Mutations in a nanobody designed against a Brevundimonas RloB domain protein

The target is an RloB domain-containing protein from Brevundimonas, and the sequence used may be a single domain of it. The site is a largely helical surface, with an adjoining strand and loops, that mixes charged and nonpolar side chains. All structures here are computed models, and all binding outcomes are predictions drawn from them.

Target sequence: MSRRPAHIPQRVPIFVACEGDSEAAYVSFLRALADDANLPVHIHIEPFPAGVGDPLARVERAKLRLRQLRLQRGVFGRRFILLDSDQLELARDRGERAVRLAHQEGIELIWQRPCHEAFLLRHLPHRADRHPASARDALRVLQRDWETYAKPMTRLQLAARLDLESVYRAARVEPDLATLLRVIGLTGFE

Starting nanobody: QVQLQESGGGLVQAGGSLRLSCAVSGSSISFHFLDWYRQAPGKQRELVASLGIFGVTKYADSVKGRFTITRDNAKNTVYLQMNSLKPEDTAVYYCHAFLVFRSPGDDSNNYWGQGTQVTVSS

The two are predicted to dock like this:
């Protein structure tokens, strides 16, 4: 007997640019959660080299990649970029230009305040209100609460420590993450 | 709709103190750059103090050590404490916010208050 074709819902194409392997692993983890929930999304993960450029350079690179991908496969429904916010204060003019350029290009910013490790820290139980002052402090505090944390983490290593409840916990205090999760369809934090 | 409203200006003798307040509505100040500018008659508007998202402060050289920018997130208000005031500090003082977060209906990243007059007499 032949199998009948399954109904395949039309997928919502979502572009997510990531600063490096750590953010790409995190977005891959979110994609796995969306797949487990049978959500009709396609998440394109666009990794950028870690430690290269500032927020403006990264938004400019995302703009270029979106133009290239549009020529090859059409447009994404939503466009996101994960950025560390600590560099905003070091070069404020360039940070302001990054925000304006993102608005012009329809790229939504997901700010990690001050950095990715602080963002991850707020996923842990009883840590959602923690605000390390620097990237160095964030890493130190994260490693005390997550002894196996090592940069970069793989998707599977993240999944060993985090789950959907962890992501929902963070979304209640991370408005930009909340926006991404609503677009994906992971809305149990509301 | 983000709105900024300054208060606390007035007339004060040289050597005196004033505290300016800027109440912000329509957005949380926790995620924005917050500044005080001033404009004396016939002069360009100039930055006086800035407060970054992580609490980093910067001051114009002319006010360093005399002025302090702070915020109260619970009241969604930013302050400028002005001590040891000089006649040269006479100006209209403006509160300014740069919005880091995007709003779907917001085409501007910059919001200004209406200004509050500070006059320092000899």
């Amino acid at each position: 007997m032949s199998r009948r074709p399954a109904h395949i819902p039309q997928r919502v194409p979502i572009f997510v640019a990531c600063e490096g392997d750590s953010e790409a692993a995190y977005v891959s983890f979110l994609r796995a959660l969306a797949d487990d929930a049978n959500l009709p999304v396609h998440i394109h993960i666009e990794p950028f080299p870690a430690g290269v450029g500032d927020p403006l350079a990264r938004v400019e690179r995302a703009k270029l990649r979106l133009r290239q991908l549009r020529l090859q496969r059409g447009v994404f429904g939503r466009r996101f970029i994960l950025l560390d916010s600590d560099q905003l204060e070091l070069a404020r003019d360039r940070g302001e230009r990054a925000v304006r350029l993102a608005h012009q290009e329809g790229i939504e910013l997901i700010w990690q305040r001050p950095c990715h490790e602080a963002f991850l820290l707020r996923h842990l139980p009883h840590r959602a209100d923690r605000h390390p002052a620097s990237a160095r402090d964030a890493l130190r505090v994260l490693q005390r609460d997550w002894e196996t944390y090592a940069k970069p983490m793989t998707r599977l290593q993240l999944a060993a420590r985090l789950d959907l409840e962890s992501v929902y916990r963070a979304a209640r205090v991370e408005p930009d993450l909340a926006t991404l999760l609503r677009v994906i369809g992971l809305t149990g934090f509301e | 709709q983000v709105q900024l409203q300054e208060s606390g200006g007035g007339l004060v003798q040289a050597g005196g103190s004033l505290r300016l307040s800027c109440a912000v509505s329509g957005s949380s100040i926790s995620f924005h750059f917050l500044d005080w500018y001033r404009q004396a008659p016939g002069k360009q508007r100039e930055l006086v103090a800035s407060l970054g998202i992580f609490g980093v402060t910067k001051y114009a050289d002319s006010v360093k050590g005399r002025f302090t920018i702070t915020r109260d997130n619970a009241k969604n208000t930013v302050y400028l404490q002005m001590n040891s005031l000089k006649p040269e500090d006479t100006a209209v003082y403006y509160c300014h916010a740069f919005l880091v977060f995007r709003s779907p209906g917001d085409d501007s990243n910059n919001y200004w208050g209406q200004g509050t007059q500070v006059t320092v007499s000899s």

Numbering is sequential along each chain, with no antibody scheme applied. The nanobody meets the target through its three binding loops, CDR1, CDR2 and CDR3, and its D35 forms a salt bridge with target R92. Each mutant is built on and compared with the working design, the best so far. Mutations always refer to the binder.

The first mutant combines G55V in CDR2 with R102K in CDR3. The original residues only graze target E89 and H103, respectively. Modeling places the pair below the working design, with no reliable binding pose. Lysine keeps the positive charge, while valine restricts a backbone that glycine leaves flexible, so a strained CDR2 is plausible, though the two effects cannot be separated.

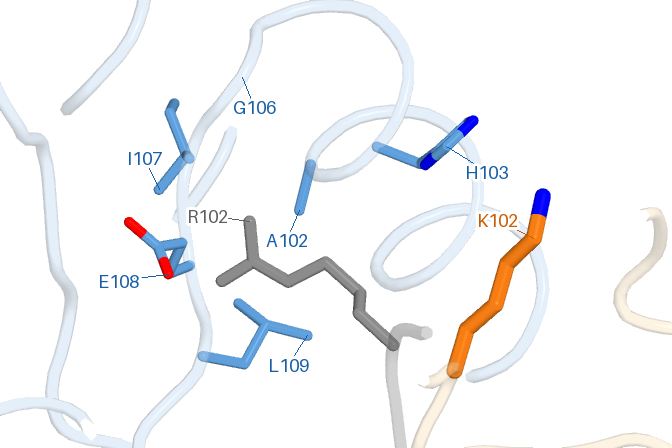
R102K is shown near target H103 and E108, with the old side chain in gray, the new one in orange and target residues in blue. Throughout, dashed lines are the polar contacts of just the one model drawn; only those that persist from model to model count as bonds in the text.

F31Y and F98S replace a CDR1 phenylalanine lying against target R113 and a CDR3 phenylalanine covering target E96 and V99. The resulting nanobody is predicted to bind about as tightly as the working design, and it is not adopted. Its pose differs: Y31 brushes target R92 and E96, and S98 brushes target R113. The tie therefore says little about whether serine could replace the ring in the original pose.

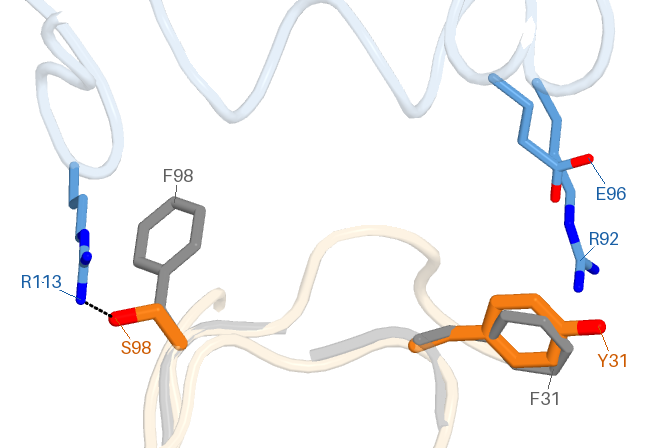
F31Y and F98S are shown with target R92, E96 and R113, the old binder laid onto the new pose.

G55Y and F98R put a large ring at the glycine beside target E89 and a positive charge in place of the ring on target E96 and V99. The mutant is classed as strongly affinity-reducing in the prediction and has no dependable pose. Arginine might pair with E96, but target R92 and R100 are also close and could repel it. Tyrosine may separately distort CDR2.

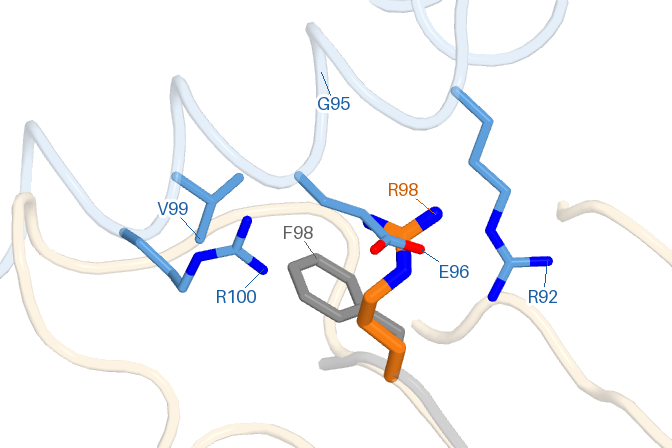
F98R is shown near target R92, E96, V99 and R100, the mutant laid onto the earlier design's pose.

V100D and R102Y alter two CDR3 residues, a valine resting on target L88 and W111 and an arginine at the edge of target H103. The calculation puts this mutant far below the working design and leaves its placement uncertain. Burying a carboxylate against leucine and tryptophan means stripping its water with little in return, a likely cost, although the tyrosine may contribute.

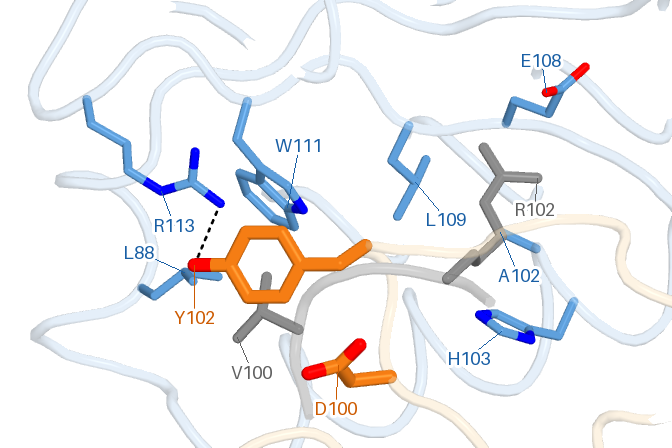
V100D and R102Y are shown with target L88, H103 and W111.

L99Y changes a CDR3 leucine that has only marginal contact with target V99. The mutant is expected to bind much more loosely, and no clear pose emerges. The contacts do not explain so large a loss. The leucine may support the shape of CDR3 in a way that the bulkier tyrosine cannot.

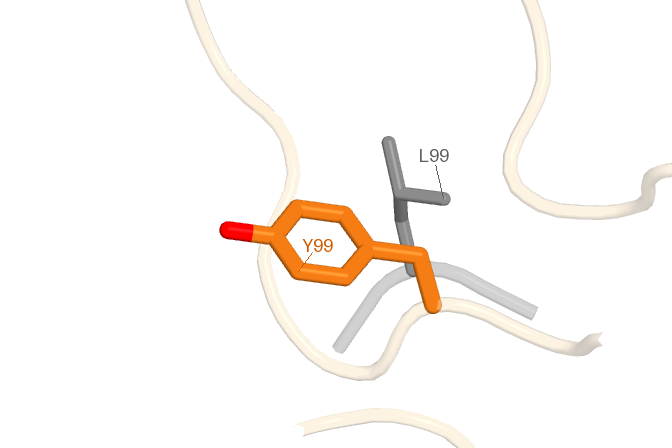
L99Y is shown with no target residue close enough to be drawn.

R102L removes the charge from the residue that skims target H103. Its computed effect is affinity-neutral, and the working design stays as it is. Leucine now packs against the histidine ring, but the added contact brings no evident gain. The positive charge at this position appears dispensable.

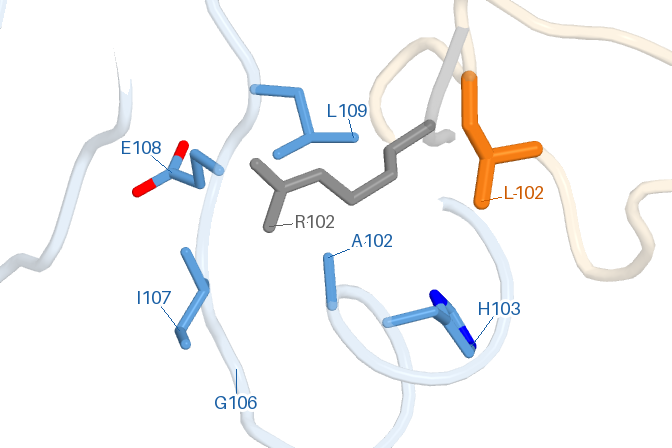
R102L is shown near target H103, I107 and L109.

F54D replaces a CDR2 ring that sits among target S85, D86, E89 and P114, while its backbone hydrogen-bonds to E89. The prediction ranks it below the working design, without a trustworthy pose. Aspartate gives up the broad packing surface and brings a negative charge toward two acidic residues, and both probably count against it.

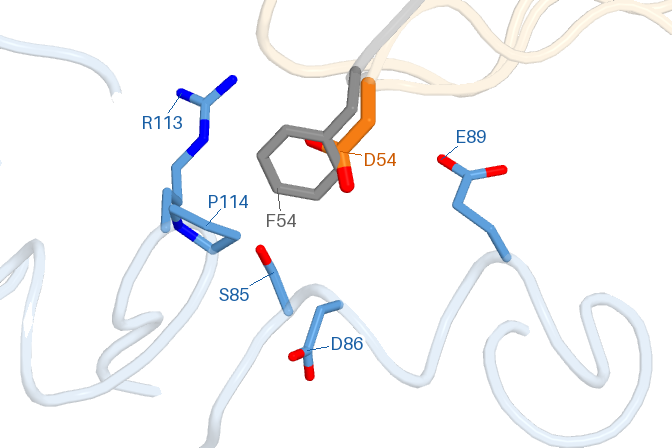
F54D is shown with target S85, D86, E89 and P114.

F33Q and I53T act on a CDR1 ring contacting target L88, E89 and R92 and a CDR2 isoleucine whose backbone bonds to E89. This pair yields a looser predicted binder with no settled pose. Threonine can make the same backbone bond in principle, whereas glutamine cannot reproduce the flat face of phenylalanine. Loss of the ring is thus a reasonable, though unisolated, explanation.

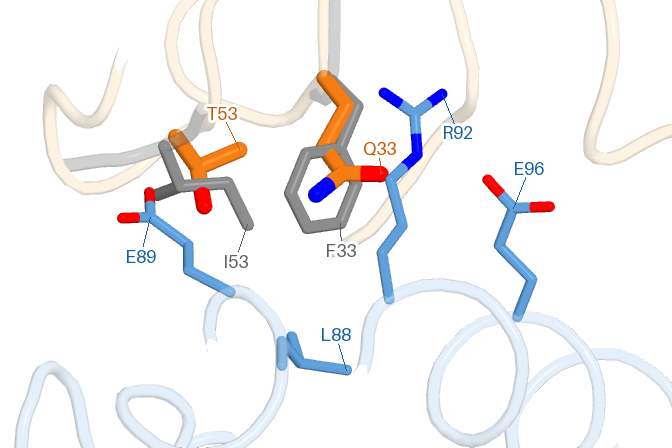
F33Q and I53T are shown with target L88, E89 and R92, the mutant laid onto the earlier design's pose.

F33K and F101K substitute lysine for the ring on target L88, E89 and R92 and for a CDR3 ring on target W111. The predicted effect is a large reduction in affinity, and the complex cannot be modeled with confidence. Two nonpolar contacts are exchanged for flexible, charged chains, one near target R92, and either could account for the loss.

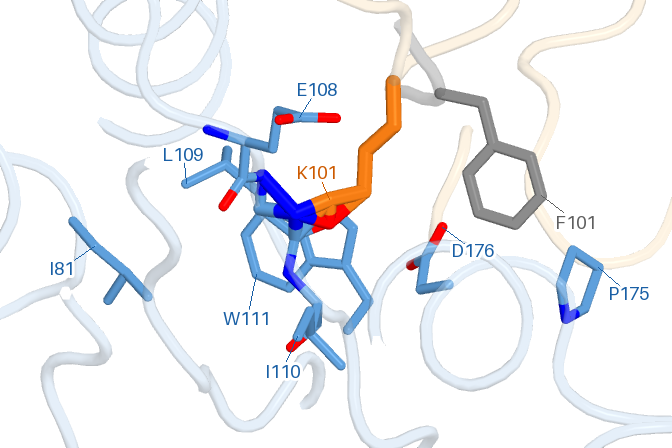
F101K is shown near target W111, P175 and D176.

F98D alone puts an acid in place of the ring on target E96 and V99. Modeling places it below the working design and gives no reliable pose. Aspartate is too small to cover the valine and may be repelled by E96. With the arginine mutant, this suggests that neither sign of charge suits position 98.

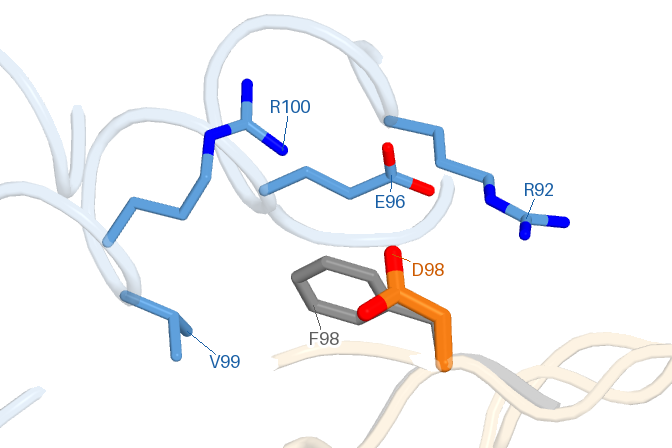
F98D is shown near target E96, V99 and R100, the mutant laid onto the earlier design's pose.

F54Y adds a hydroxyl to the ring lying among target S85, D86, E89 and P114. The result is a tighter predicted binder, which becomes the working design. Y54 hydrogen-bonds to target S85 while keeping the other packing contacts and the backbone bond to E89, although binder F101 loses its contact with target W111. Unlike aspartate, tyrosine offers a polar group without sacrificing the ring or adding charge, which probably explains the gain.

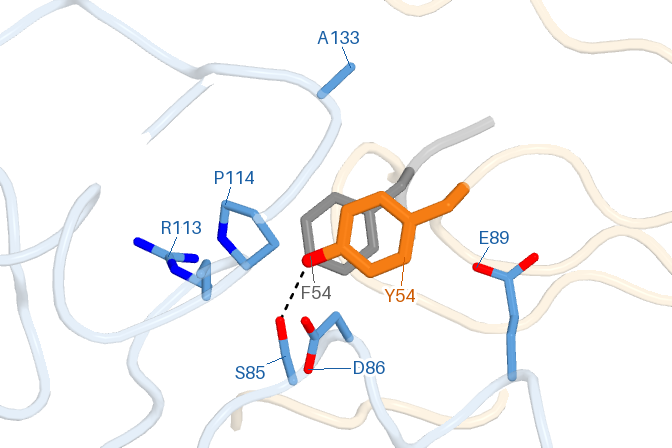
F54Y is shown with target S85, D86, E89 and P114.

F31R and V100I change the ring on target R113 and the valine that contacts target L88 and W111, now with a backbone bond to the latter. The mutant is computed to be affinity-neutral and is set aside. R31 finds no stable partner, and I100 lies against target L88 and V99. Binder F33 shifts from target E89 toward E96, F101 trades target P175 for S85 and L88, and Y54 leaves target D86. These gains and losses seem to cancel.

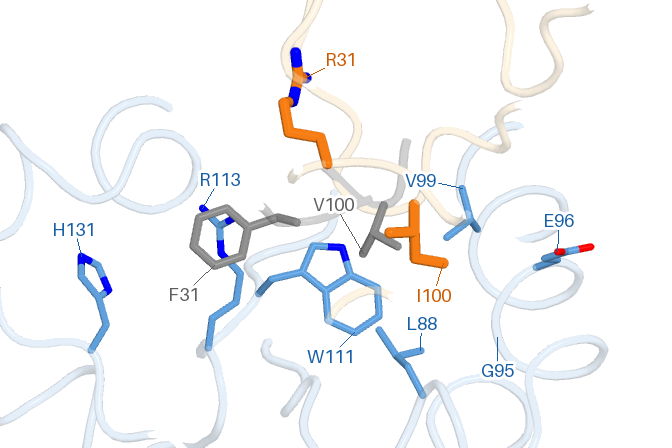
F31R and V100I are shown with target L88, V99, W111 and R113.

F33E and Y54T replace the ring on target L88, E89 and R92 and the tyrosine bonded to target S85. The calculation ranks the pair far below the working design, with no credible pose. Glutamate could pair with R92 but would also approach target E89 and E96. Threonine keeps a hydroxyl yet is probably too short to fill the tyrosine's place.

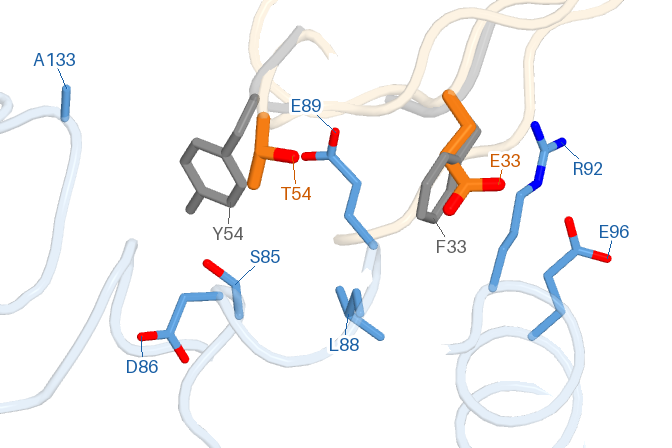
F33E and Y54T are shown with target S85, L88, E89 and R92, the mutant laid onto the earlier design's pose.

V56S and N109F change a CDR2 valine that contacts target E89 through side chain and backbone, and a CDR3 asparagine just reaching target V99. This nanobody is predicted to bind more tightly and takes over as the working design. S56 has only slight contact with E89, but F109 spreads across target V99, R100 and H103. Binder F33 also gains target E96, and F98 gains target R100. Wider coverage of this helix is the likelier source of the improvement, though neither mutation is tested alone.

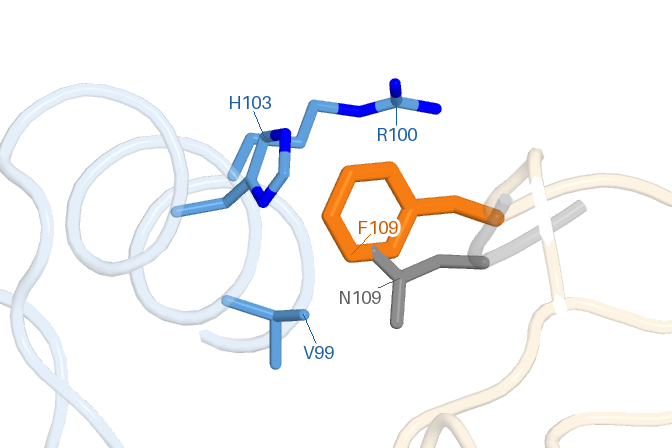
N109F is shown with target V99, R100 and H103.

G55K and F98K introduce lysines at the glycine near target E89 and at the ring now spanning target E96, V99 and R100. The prediction classes the mutant as strongly affinity-reducing, and its pose is unresolved. Nearby glutamates evidently do not ensure that a positive charge helps. Lost packing at position 98 and lost flexibility at position 55 may both contribute.

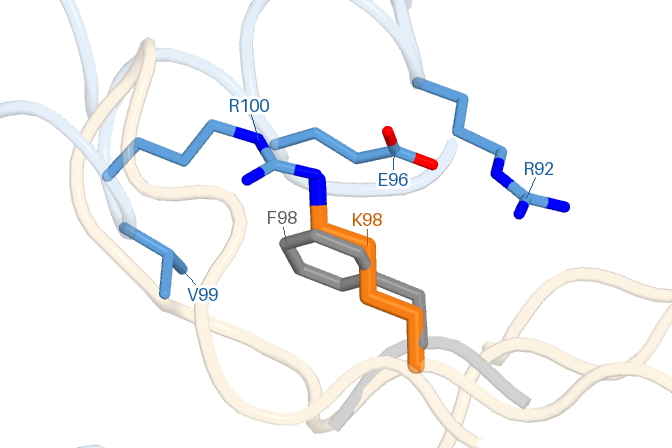
F98K is shown near target E96, V99 and R100, the mutant laid onto the earlier design's pose.

F31N and V100T make two residues polar: the ring, which in this working design contacts target S85, W111 and R113, and the valine on target L88 and W111. Modeling places the pair below the working design. N31 lies against R113 and hydrogen-bonds to it, while T100 keeps L88 and holds W111 only by a backbone bond. Both side chains withdraw from the tryptophan, and a hydroxyl may fit poorly in this nonpolar patch.

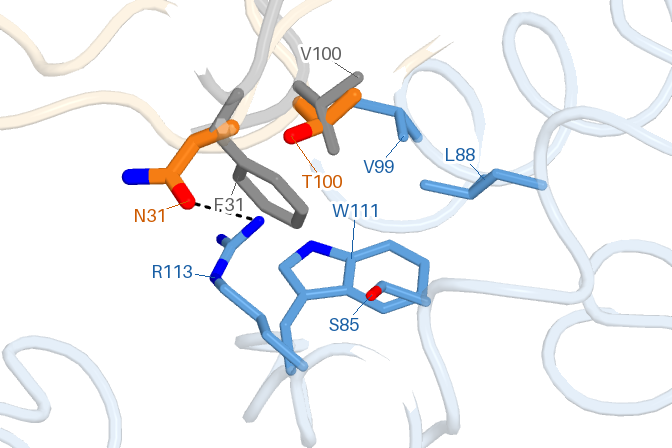
F31N and V100T are shown with target S85, L88, W111 and R113.

F31N is next paired with S103R, replacing the same ring and a CDR3 serine that has no consistent target contact. The nanobody is predicted to bind much more tightly and becomes the working design. N31 again hydrogen-bonds to target R113, and R103 packs against target P175. Binder F101 leaves target D176 and settles on S85, L88 and W111, partly taking over the surface vacated by F31. Binder V100 loses target L88, and R102 loses a hydrogen bond to target H103. The repacking of CDR3 may underlie the gain. Since F31N appears in both this mutant and the previous one, the difference between them comes from keeping V100, adding R103, or both.

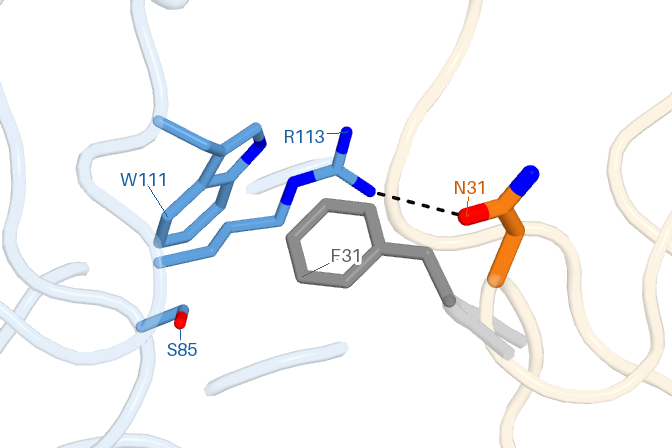
F31N is shown with target S85, W111 and R113.

The best design overall carries F31N, F54Y, V56S, S103R and N109F. It is predicted to bind far better than the starting nanobody, and its interface is modeled with confidence. In this complex, binder S56 also hydrogen-bonds to target E89.

Final nanobody: QVQLQESGGGLVQAGGSLRLSCAVSGSSISNHFLDWYRQAPGKQRELVASLGIYGSTKYADSVKGRFTITRDNAKNTVYLQMNSLKPEDTAVYYCHAFLVFRRPGDDSFNYWGQGTQVTVSS

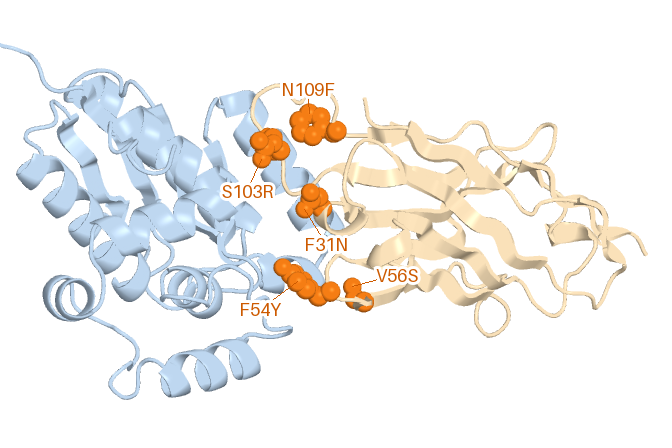
The whole final complex is shown with the target in pale blue, the binder in pale orange and the side chains that differ from the start as orange spheres.

For this target, the predictions favor aromatic coverage of the helical surface, edged with uncharged hydrogen-bonding groups. Binder position 54 has the clearest preference, a tyrosine that packs near target D86, E89 and P114 and bonds to S85. The favored design places phenylalanines at position 33 over target L88, R92 and E96, at 98 and 109 around target V99 and R100, and at 101 against target L88 and W111, with a nonpolar residue at 100 beside the tryptophan. It keeps the salt bridge from binder D35 to target R92 and the CDR2 backbone bonds to target E89. Asparagine at 31, serine at 56 and arginine at 103 are supported only in combination, while position 102 tolerates leucine.

The predictions disfavor charged replacements at binder positions 33, 54, 98, 100 and 101, even where an opposite charge lies nearby, although most of that evidence comes from paired mutations. They also argue against tyrosine at 99 and, less directly, against replacing the glycine at 55.